Designing a minibinder against a Photorhabdus immunity protein

An isoleucine stands out in the site on this target, an immunity protein from Photorhabdus: it follows a proline and a valine in a stretch that presents hydrophobic side chains to the binder.

Target sequence: MTDITKLVQYLGETAEALVGNGEIPKGIFKFHFEGDESFNCELEKGITLVFDSESRRLNSIQLILIDIHGDYDEYNGDLPPPFLPSMDKATVRAEYGEPTATKDMIKAPVIGVIGGYDSYINRIKFYPNVEVIFIYDAYYRVRALTFNSI

Starting minibinder, 91 residues long: MKKTARIPDLKIIIDIDEQKVSFRNDGFKELSYEEIKKAIEDLKEDEDYEEKEKQFSIDILELALKVIEKEPNISVSELQKKADEIFNKVN

Predicted complex (target, then binder):
Amino acid sequence: MTDITKLVQYLGETAEALVGNGEIPKGIFKFHFEGDESFNCELEKGITLVFDSESRRLNSIQLILIDIHGDYDEYNGDLPPPFLPSMDKATVRAEYGEPTATKDMIKAPVIGVIGGYDSYINRIKFYPNVEVIFIYDAYYRVRALTFNSI
Amino acid sequence: MKKTARIPDLKIIIDIDEQKVSFRNDGFKELSYEEIKKAIEDLKEDEDYEEKEKQFSIDILELALKVIEKEPNISVSELQKKADEIFNKVN
């Protein structure tokens, strides 16, 4: 079972160091186009590690909690404290207060609704010096949870 | 043959052979070639939608039309880049 809290502690480490220490398997990195600003790997279903192409440091950990694209890639494991198994925008804001940054839902005619997010920089218990982003679906459910280095 | 792009909340599927575009987010919508053209015309004449949201929809629909008509062999990487550029303009 993947320890999400431990993964977040790897923010800032290079891909080479994480492979060399046995923290992530080698050979799981996806094809990377020349000029891309990042490269990534899927550590397990619904968990993506994103590295900066230039520094090669882990700068983002992304959890897919609700599969809105039909790719069947949801993370099905437990969430660490303080996160709840099912969260929505109202619950997030009630627990953590006014976000550091936010983006509203986009209601695009013909195409449909594109959800927004709430970002909390250095505001989430157990994740000091981390940006935690709650990404919503059209019903304001948290569909993805992202941990970024600051 | 189908070409796919994703922006954070939206999967865009362009079916070259059937000349259709599909959008998947919390639902599913599909437009034929003629419906794409009609939607673009209607949006350009519409005065009720917010300009940013209207223009985002127009840009995505025009991208789909361009791929169907002129660039059916566009790479997945290039299609994804173009979709990202449109999303970043509204964001």
């Amino acid at each position: 079972m993947t320890d999400i809290t431990k993964l977040v502690q790897y923010l800032g480490e290079t891909a080479e160091a994480l492979v060399g220490n046995g923290e992530i398997p080698k050979g799981i990195f996806k094809f990377h186009f020349e000029g891309d600003e990042s490269f990534n790997c899927e550590l397990e279903k619904g968990i993506t590690l994103v590295f900066d192409s230039e520094s090669r440091r882990l700068n983002s950990i992304q959890l897919i909690l609700i599969d809105i694209h039909g790719d069947y890639d949801e993370y099905n494991g437990d969430l660490p404290p303080p996160f709840l198994p099912s969260m929505d925008k109202a619950t997030v804001r009630a627990e953590y207060g006014e976000p550091t940054a936010t983006k509203d839902m986009i209601k695009a005619p013909v195409i449909g609704v594109i959800g927004g997010y709430d970002s909390y920089i250095n505001r989430i218990k157990f994740y000091p010096n981390v940006e935690v982003i709650f990404i919503y679906d059209a019903y304001y459910r948290v569909r993805a949870l992202t941990f970024n280095s600051i | 043959m189908k070409k796919t792009a994703r922006i954070p909340d939206l999967k865009i599927i362009i079916d070259i052979d059937e000349q259709k575009v599909s959008f998947r987010n919390d639902g599913f919508k599909e437009l034929s070639y003629e419906e794409i053209k009609k939607a673009i015309e209607d949006l350009k004449e519409d005065e009720d939608y917010e300009e940013k949201e209207k223009q985002f929809s127009i840009d995505i629909l025009e991208l789909a039309l361009k791929v169907i008509e002129k660039e059916p062999n566009i790479s997945v990487s290039e299609l994804q880049k173009k979709a990202d550029e449109i999303f970043n303009k509204v964001n």

All complexes described here are computer models, and their binding outcomes are predicted rather than measured.

The isoleucine is target I111, which initially meets binder L10, F23 and I60. Beside it, target P109 and V110 lie against binder L43 and its neighbors. Elsewhere the contacts are more polar: binder D9 forms a salt bridge with target R143, and binder R6 and K11 pair with target D71.

1. Three mutations come together: R to I at position 24 in strand 3, and, in helix 3, K to R at position 81 and N to D at position 88. The variant outperforms the starting design in silico, and all three are kept. Binder I24 rests against target H69, as the arginine did, while R81 has no lasting partner and D88 just reaches target K103. Binder D9 adds a backbone hydrogen bond to target H69, and binder V90 meets target I106. The gain cannot be assigned to any one mutation.

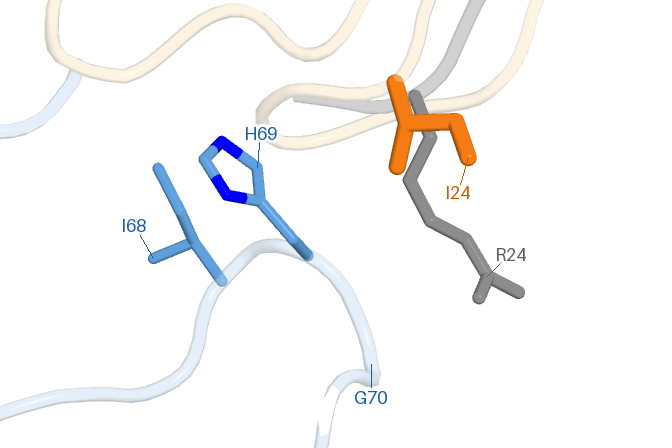
R to I at binder position 24, with the old side chain gray, the new one orange and target I68, H69 and G70 blue. The close-ups each come from a single predicted structure, whose polar contacts are dashed; the discussion ignores those that don't recur across predictions.

2. E to S at position 41, in helix 1, ranks about level with the best design so far and is not adopted. Neither side chain makes steady contact with the target, which probably explains the indifference, although binder K29 does gain a contact with target V110.

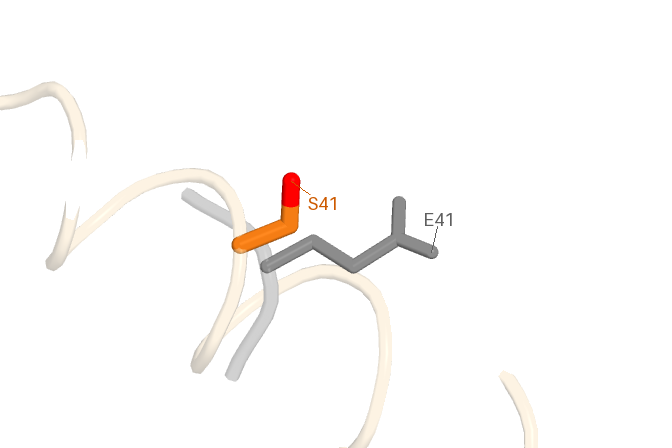
E to S at binder position 41, with no target residue near enough to be drawn.

3. With V to F at position 76, in helix 3, the design ranks worse, so valine stays. Neither residue engages the target steadily. Binder L61 and F87 gain hydrophobic contacts, but binder R6 loses its salt bridge to target D71, and binder D9 loses its contacts with target I68 and H69. The cost may come indirectly, through a shift in how the binder sits.

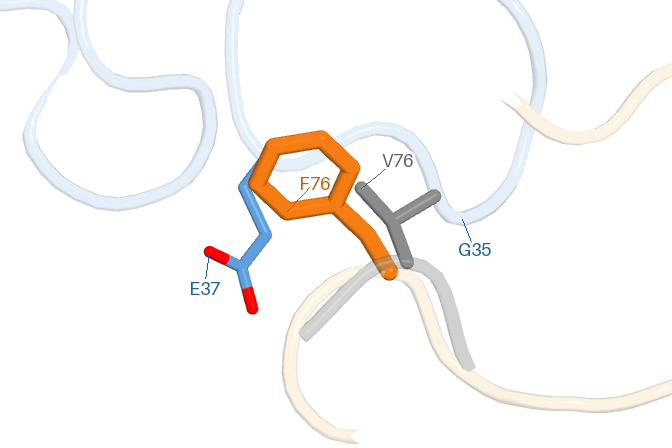
V to F at binder position 76 near target G35 and E37, with the old binder overlaid on the new pose.

4. P to A at position 8, in the loop after strand 1, ranks better and is carried forward. The proline's backbone hydrogen bond to target R143 gives way to glancing contacts with target I114, G115, Y117 and I135. Binder D9 sheds some contacts, while binder S77 gains a hydrogen bond to the backbone of target E37 and binder D88 a salt bridge with target K103. Removing the rigid proline ring may let the binder settle with helix 3 better engaged.

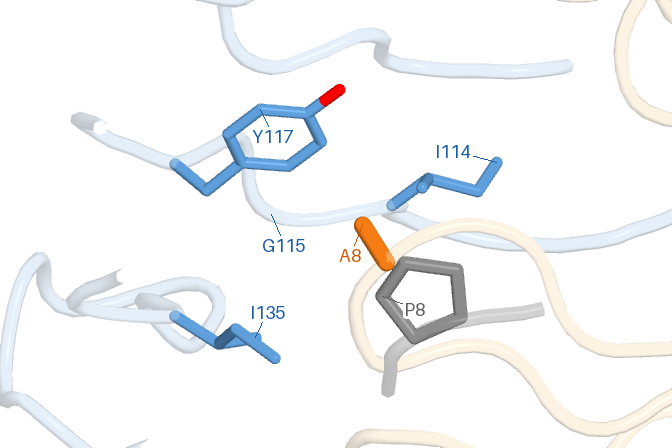
P to A at binder position 8, beside target I114, G115, Y117 and I135.

5. This variant combines K to R at position 3, in strand 1, with D to E at position 88 and V to L at position 90, in helix 3. It underperforms in silico and is set aside. Binder position 3 loses a faint contact with target F33, and L90 meets target I106 as valine did. The longer E88 fails to keep the salt bridge with target K103, and hydrogen bonds to the backbones of target E37 and K107 also disappear. These losses plausibly matter, but no single mutation can be blamed.

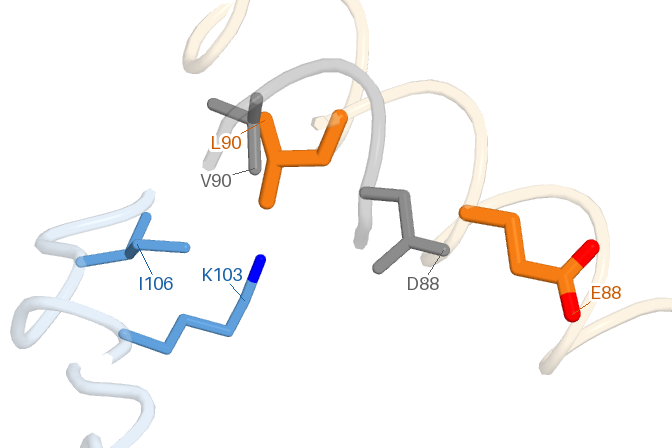
V to L at binder position 90 and D to E at position 88, with target K103 and I106.

6. Changing L to F at position 10, in strand 2, makes the design rank far worse, and leucine is retained. Both side chains contact target I111 and I114, and binder F56 and L61 even gain contacts with target I111, so the contacts alone do not explain the drop. Perhaps the larger, flat ring fits poorly in a space suited to leucine.

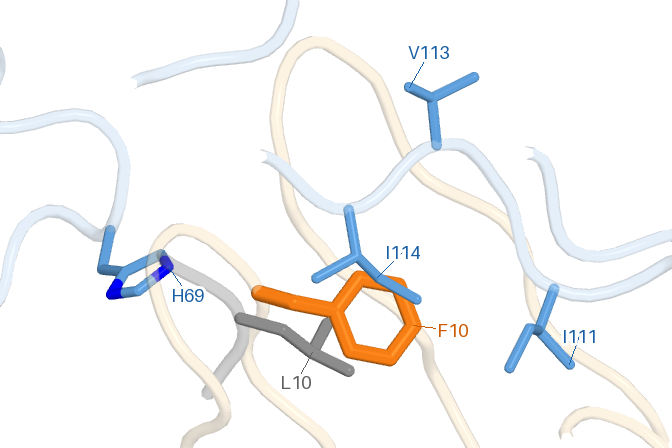
L to F at binder position 10, among target H69, I111, V113 and I114.

7. V to F at position 76 is tried again, now with alanine at position 8. It outperforms the best design so far in silico and is kept. In this background binder V76 already touches target F33. Phenylalanine preserves that contact, reaches target D36 and makes a backbone hydrogen bond to it. The earlier loop mutation seems to have brought this part of helix 3 to where a larger side chain is useful, so the same substitution can have opposite effects in different contexts.

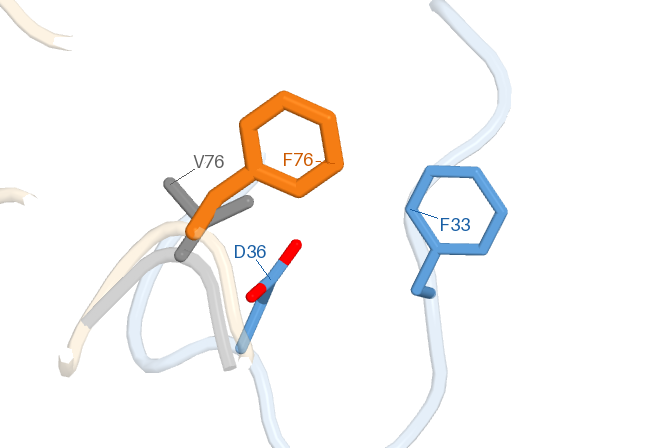
V to F at binder position 76, next to target F33 and D36.

8. F to L at position 87, in helix 3, underperforms by a wide margin in silico and is discarded. The phenylalanine spans target K103 and I106, whereas leucine reaches only K103. Further along the helix, binder F76 loses its hydrogen bond to target D36, and binder S77 switches from target E37 to D36. The ring's reach probably helps hold the whole helix in place.

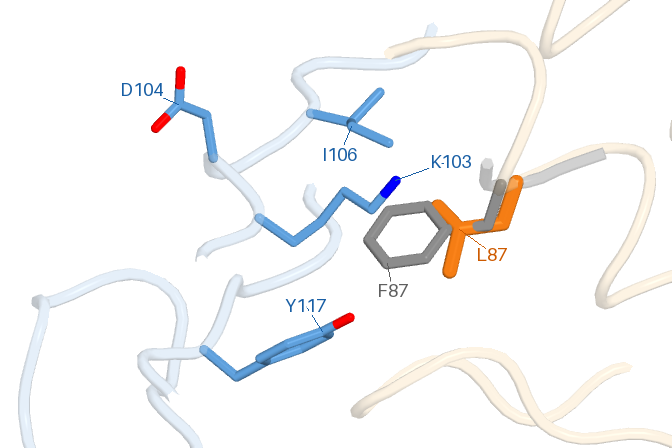
F to L at binder position 87, with target K103, D104, I106 and Y117.

9. The ranking hardly moves with D to E at position 26, in the loop after strand 3, so aspartate remains. Binder D26 makes a backbone hydrogen bond to target H69 and touches target A138; glutamate instead leans on target Y139 and hydrogen-bonds to it. Binder R81 also gains a salt bridge with target E37. The exchange appears to be an even one.

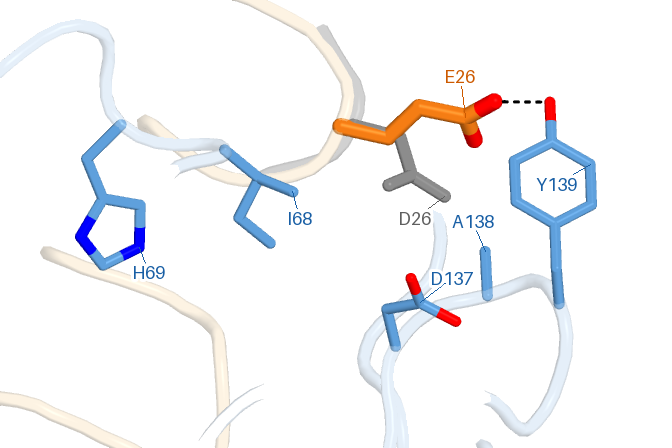
D to E at binder position 26, near target I68, H69, D137, A138 and Y139.

10. R to E at position 6 reverses a charge in strand 1, and the variant ranks better, becoming the best design so far. By now the arginine only grazes target D71, and the glutamate only grazes target H69. The benefit more likely lies in the adjoining loop, where binder A8 settles against target G116 and binder D9 recovers its contact with target I68 and its backbone hydrogen bond to target H69.

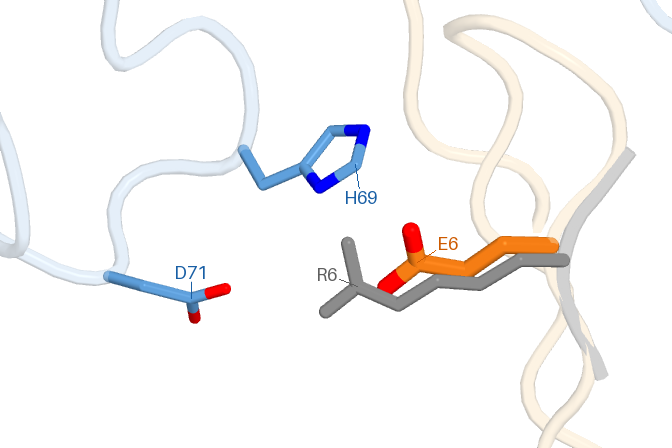
R to E at binder position 6, beside target H69 and D71.

11. I to L at position 60, in helix 2, performs about the same in silico and is not carried forward. Either isomer lies against target I111, suggesting some tolerance for shape here. Binder V90 gains a contact with target I106, while binder E53 loses its hydrogen bond to target K107 and binder F87 parts from target I114.

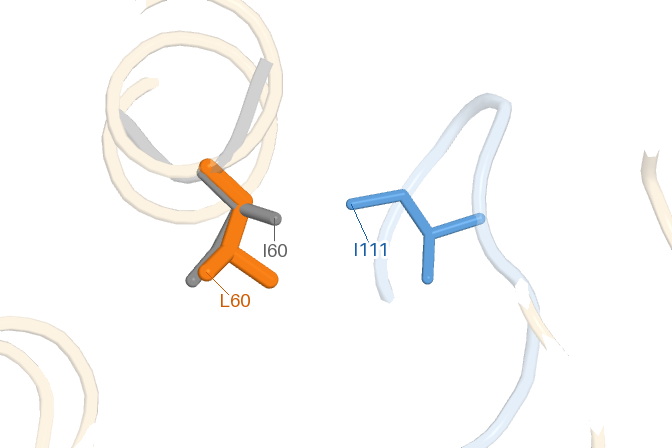
I to L at binder position 60, with target I111.

12. A variant with K to T at position 29, in strand 4, roughly ties with the best design so far, which keeps its lysine. That lysine only brushes target V110 and I111, whereas threonine hydrogen-bonds to the backbone of V110, and binder N25 adds a bond to the backbone of target I111. However, binder L31 and A39 lose their hold on target V110. Lost hydrophobic packing may offset the new hydrogen bonds.

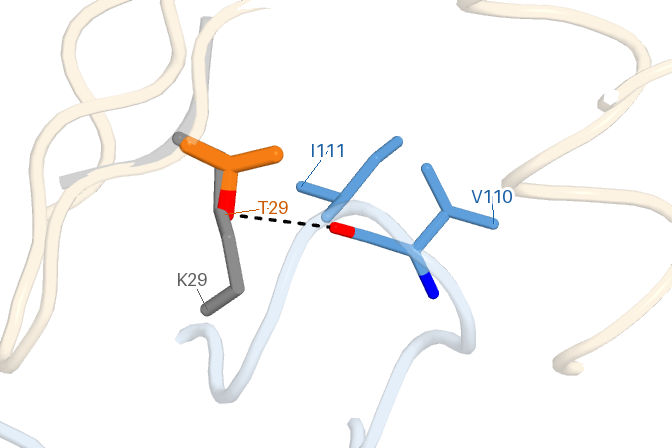
K to T at binder position 29, next to target V110 and I111.

13. F to Q at position 23, in strand 3, ranks far worse and is dropped. The phenylalanine sits against target I111, which glutamine scarcely reaches. Despite new contacts elsewhere, binder A8 loses target G116, and binder D9 loses target Y136 and D137. A polar amide is probably a poor substitute for a ring covering a hydrophobic side chain.

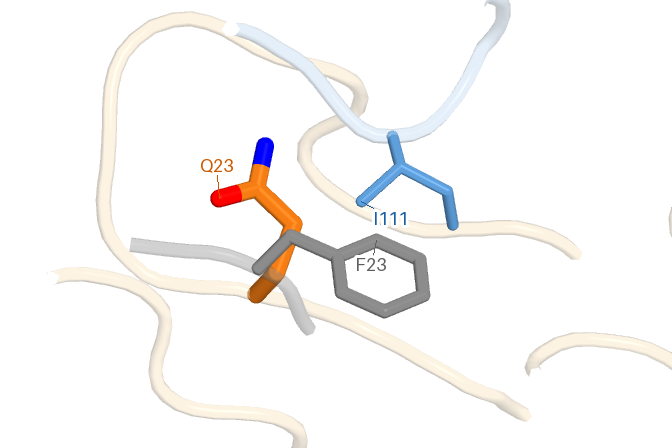
F to Q at binder position 23, with target I111.

14. With I to Y at position 7, in strand 1, the design underperforms in silico, and isoleucine stays. The isoleucine has only a marginal contact with target I114, while tyrosine presses against target I114 and Y117. Its binder neighbors A8 and D9, however, lose contact with target G116 and Y136 respectively. The bulky ring may gain its place by disturbing that loop.

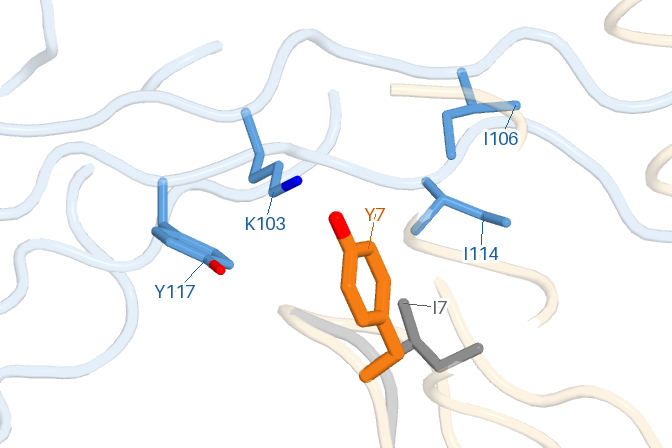
I to Y at binder position 7, among target K103, I106, I114 and Y117.

15. F to N at position 23 ranks far worse than the best design so far and is not kept. Like glutamine, asparagine makes little contact with target I111 from this strand 3 position, and binder A8 and D9 suffer the same losses. Both results suggest a need for hydrophobic bulk here, though neither shows that it must be aromatic.

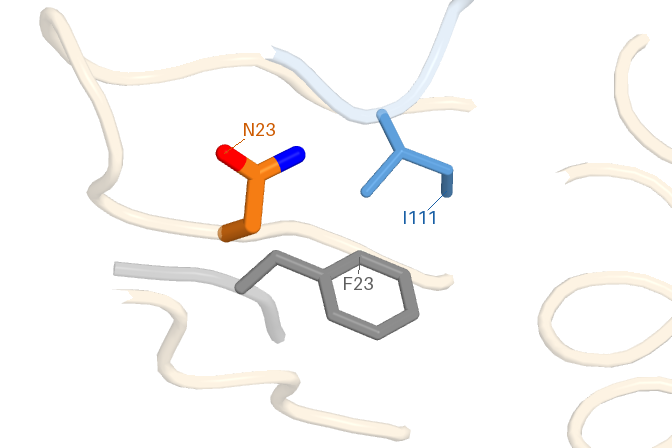
F to N at binder position 23, with target I111.

The best design overall is variant 10, which ranks far better than the start and has a confidently predicted interface. It carries R to E at position 6, P to A at position 8, R to I at position 24, V to F at position 76, K to R at position 81 and N to D at position 88.

Final sequence: MKKTAEIADLKIIIDIDEQKVSFINDGFKELSYEEIKKAIEDLKEDEDYEEKEKQFSIDILELALKVIEKEPNISFSELQRKADEIFDKVN

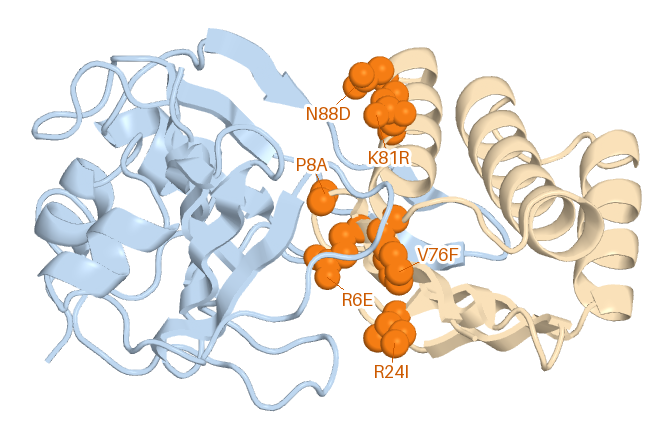
The whole final complex, with the target pale blue, the binder pale orange and the side chains that differ from the start as orange spheres.

The predictions favor a binder that encloses the target's hydrophobic stretch. Binder L10, F23, F56 and I60 surround target I111, while binder L31, A39, L43 and Y49 cover target P109 and V110. Within the binder, position 10 prefers leucine to phenylalanine, position 23 prefers phenylalanine to a polar amide, and position 60 accepts isoleucine or leucine.

On helix 3, the models favor phenylalanine at position 87, against target K103 and I106, and at position 76, near target D36, once position 8 is alanine. Binder R81 and D88 complement the charges of target E37 and K103, although their separate contributions are untested. Near the first strand, the favored arrangement has glutamate at binder position 6 and a small residue in place of proline at position 8, with binder D9 hydrogen-bonded to target H69 and G115.

The changes to avoid, by these predictions, are bulky rings at binder positions 7 and 10, polar side chains at position 23 and a shorter reach at position 87.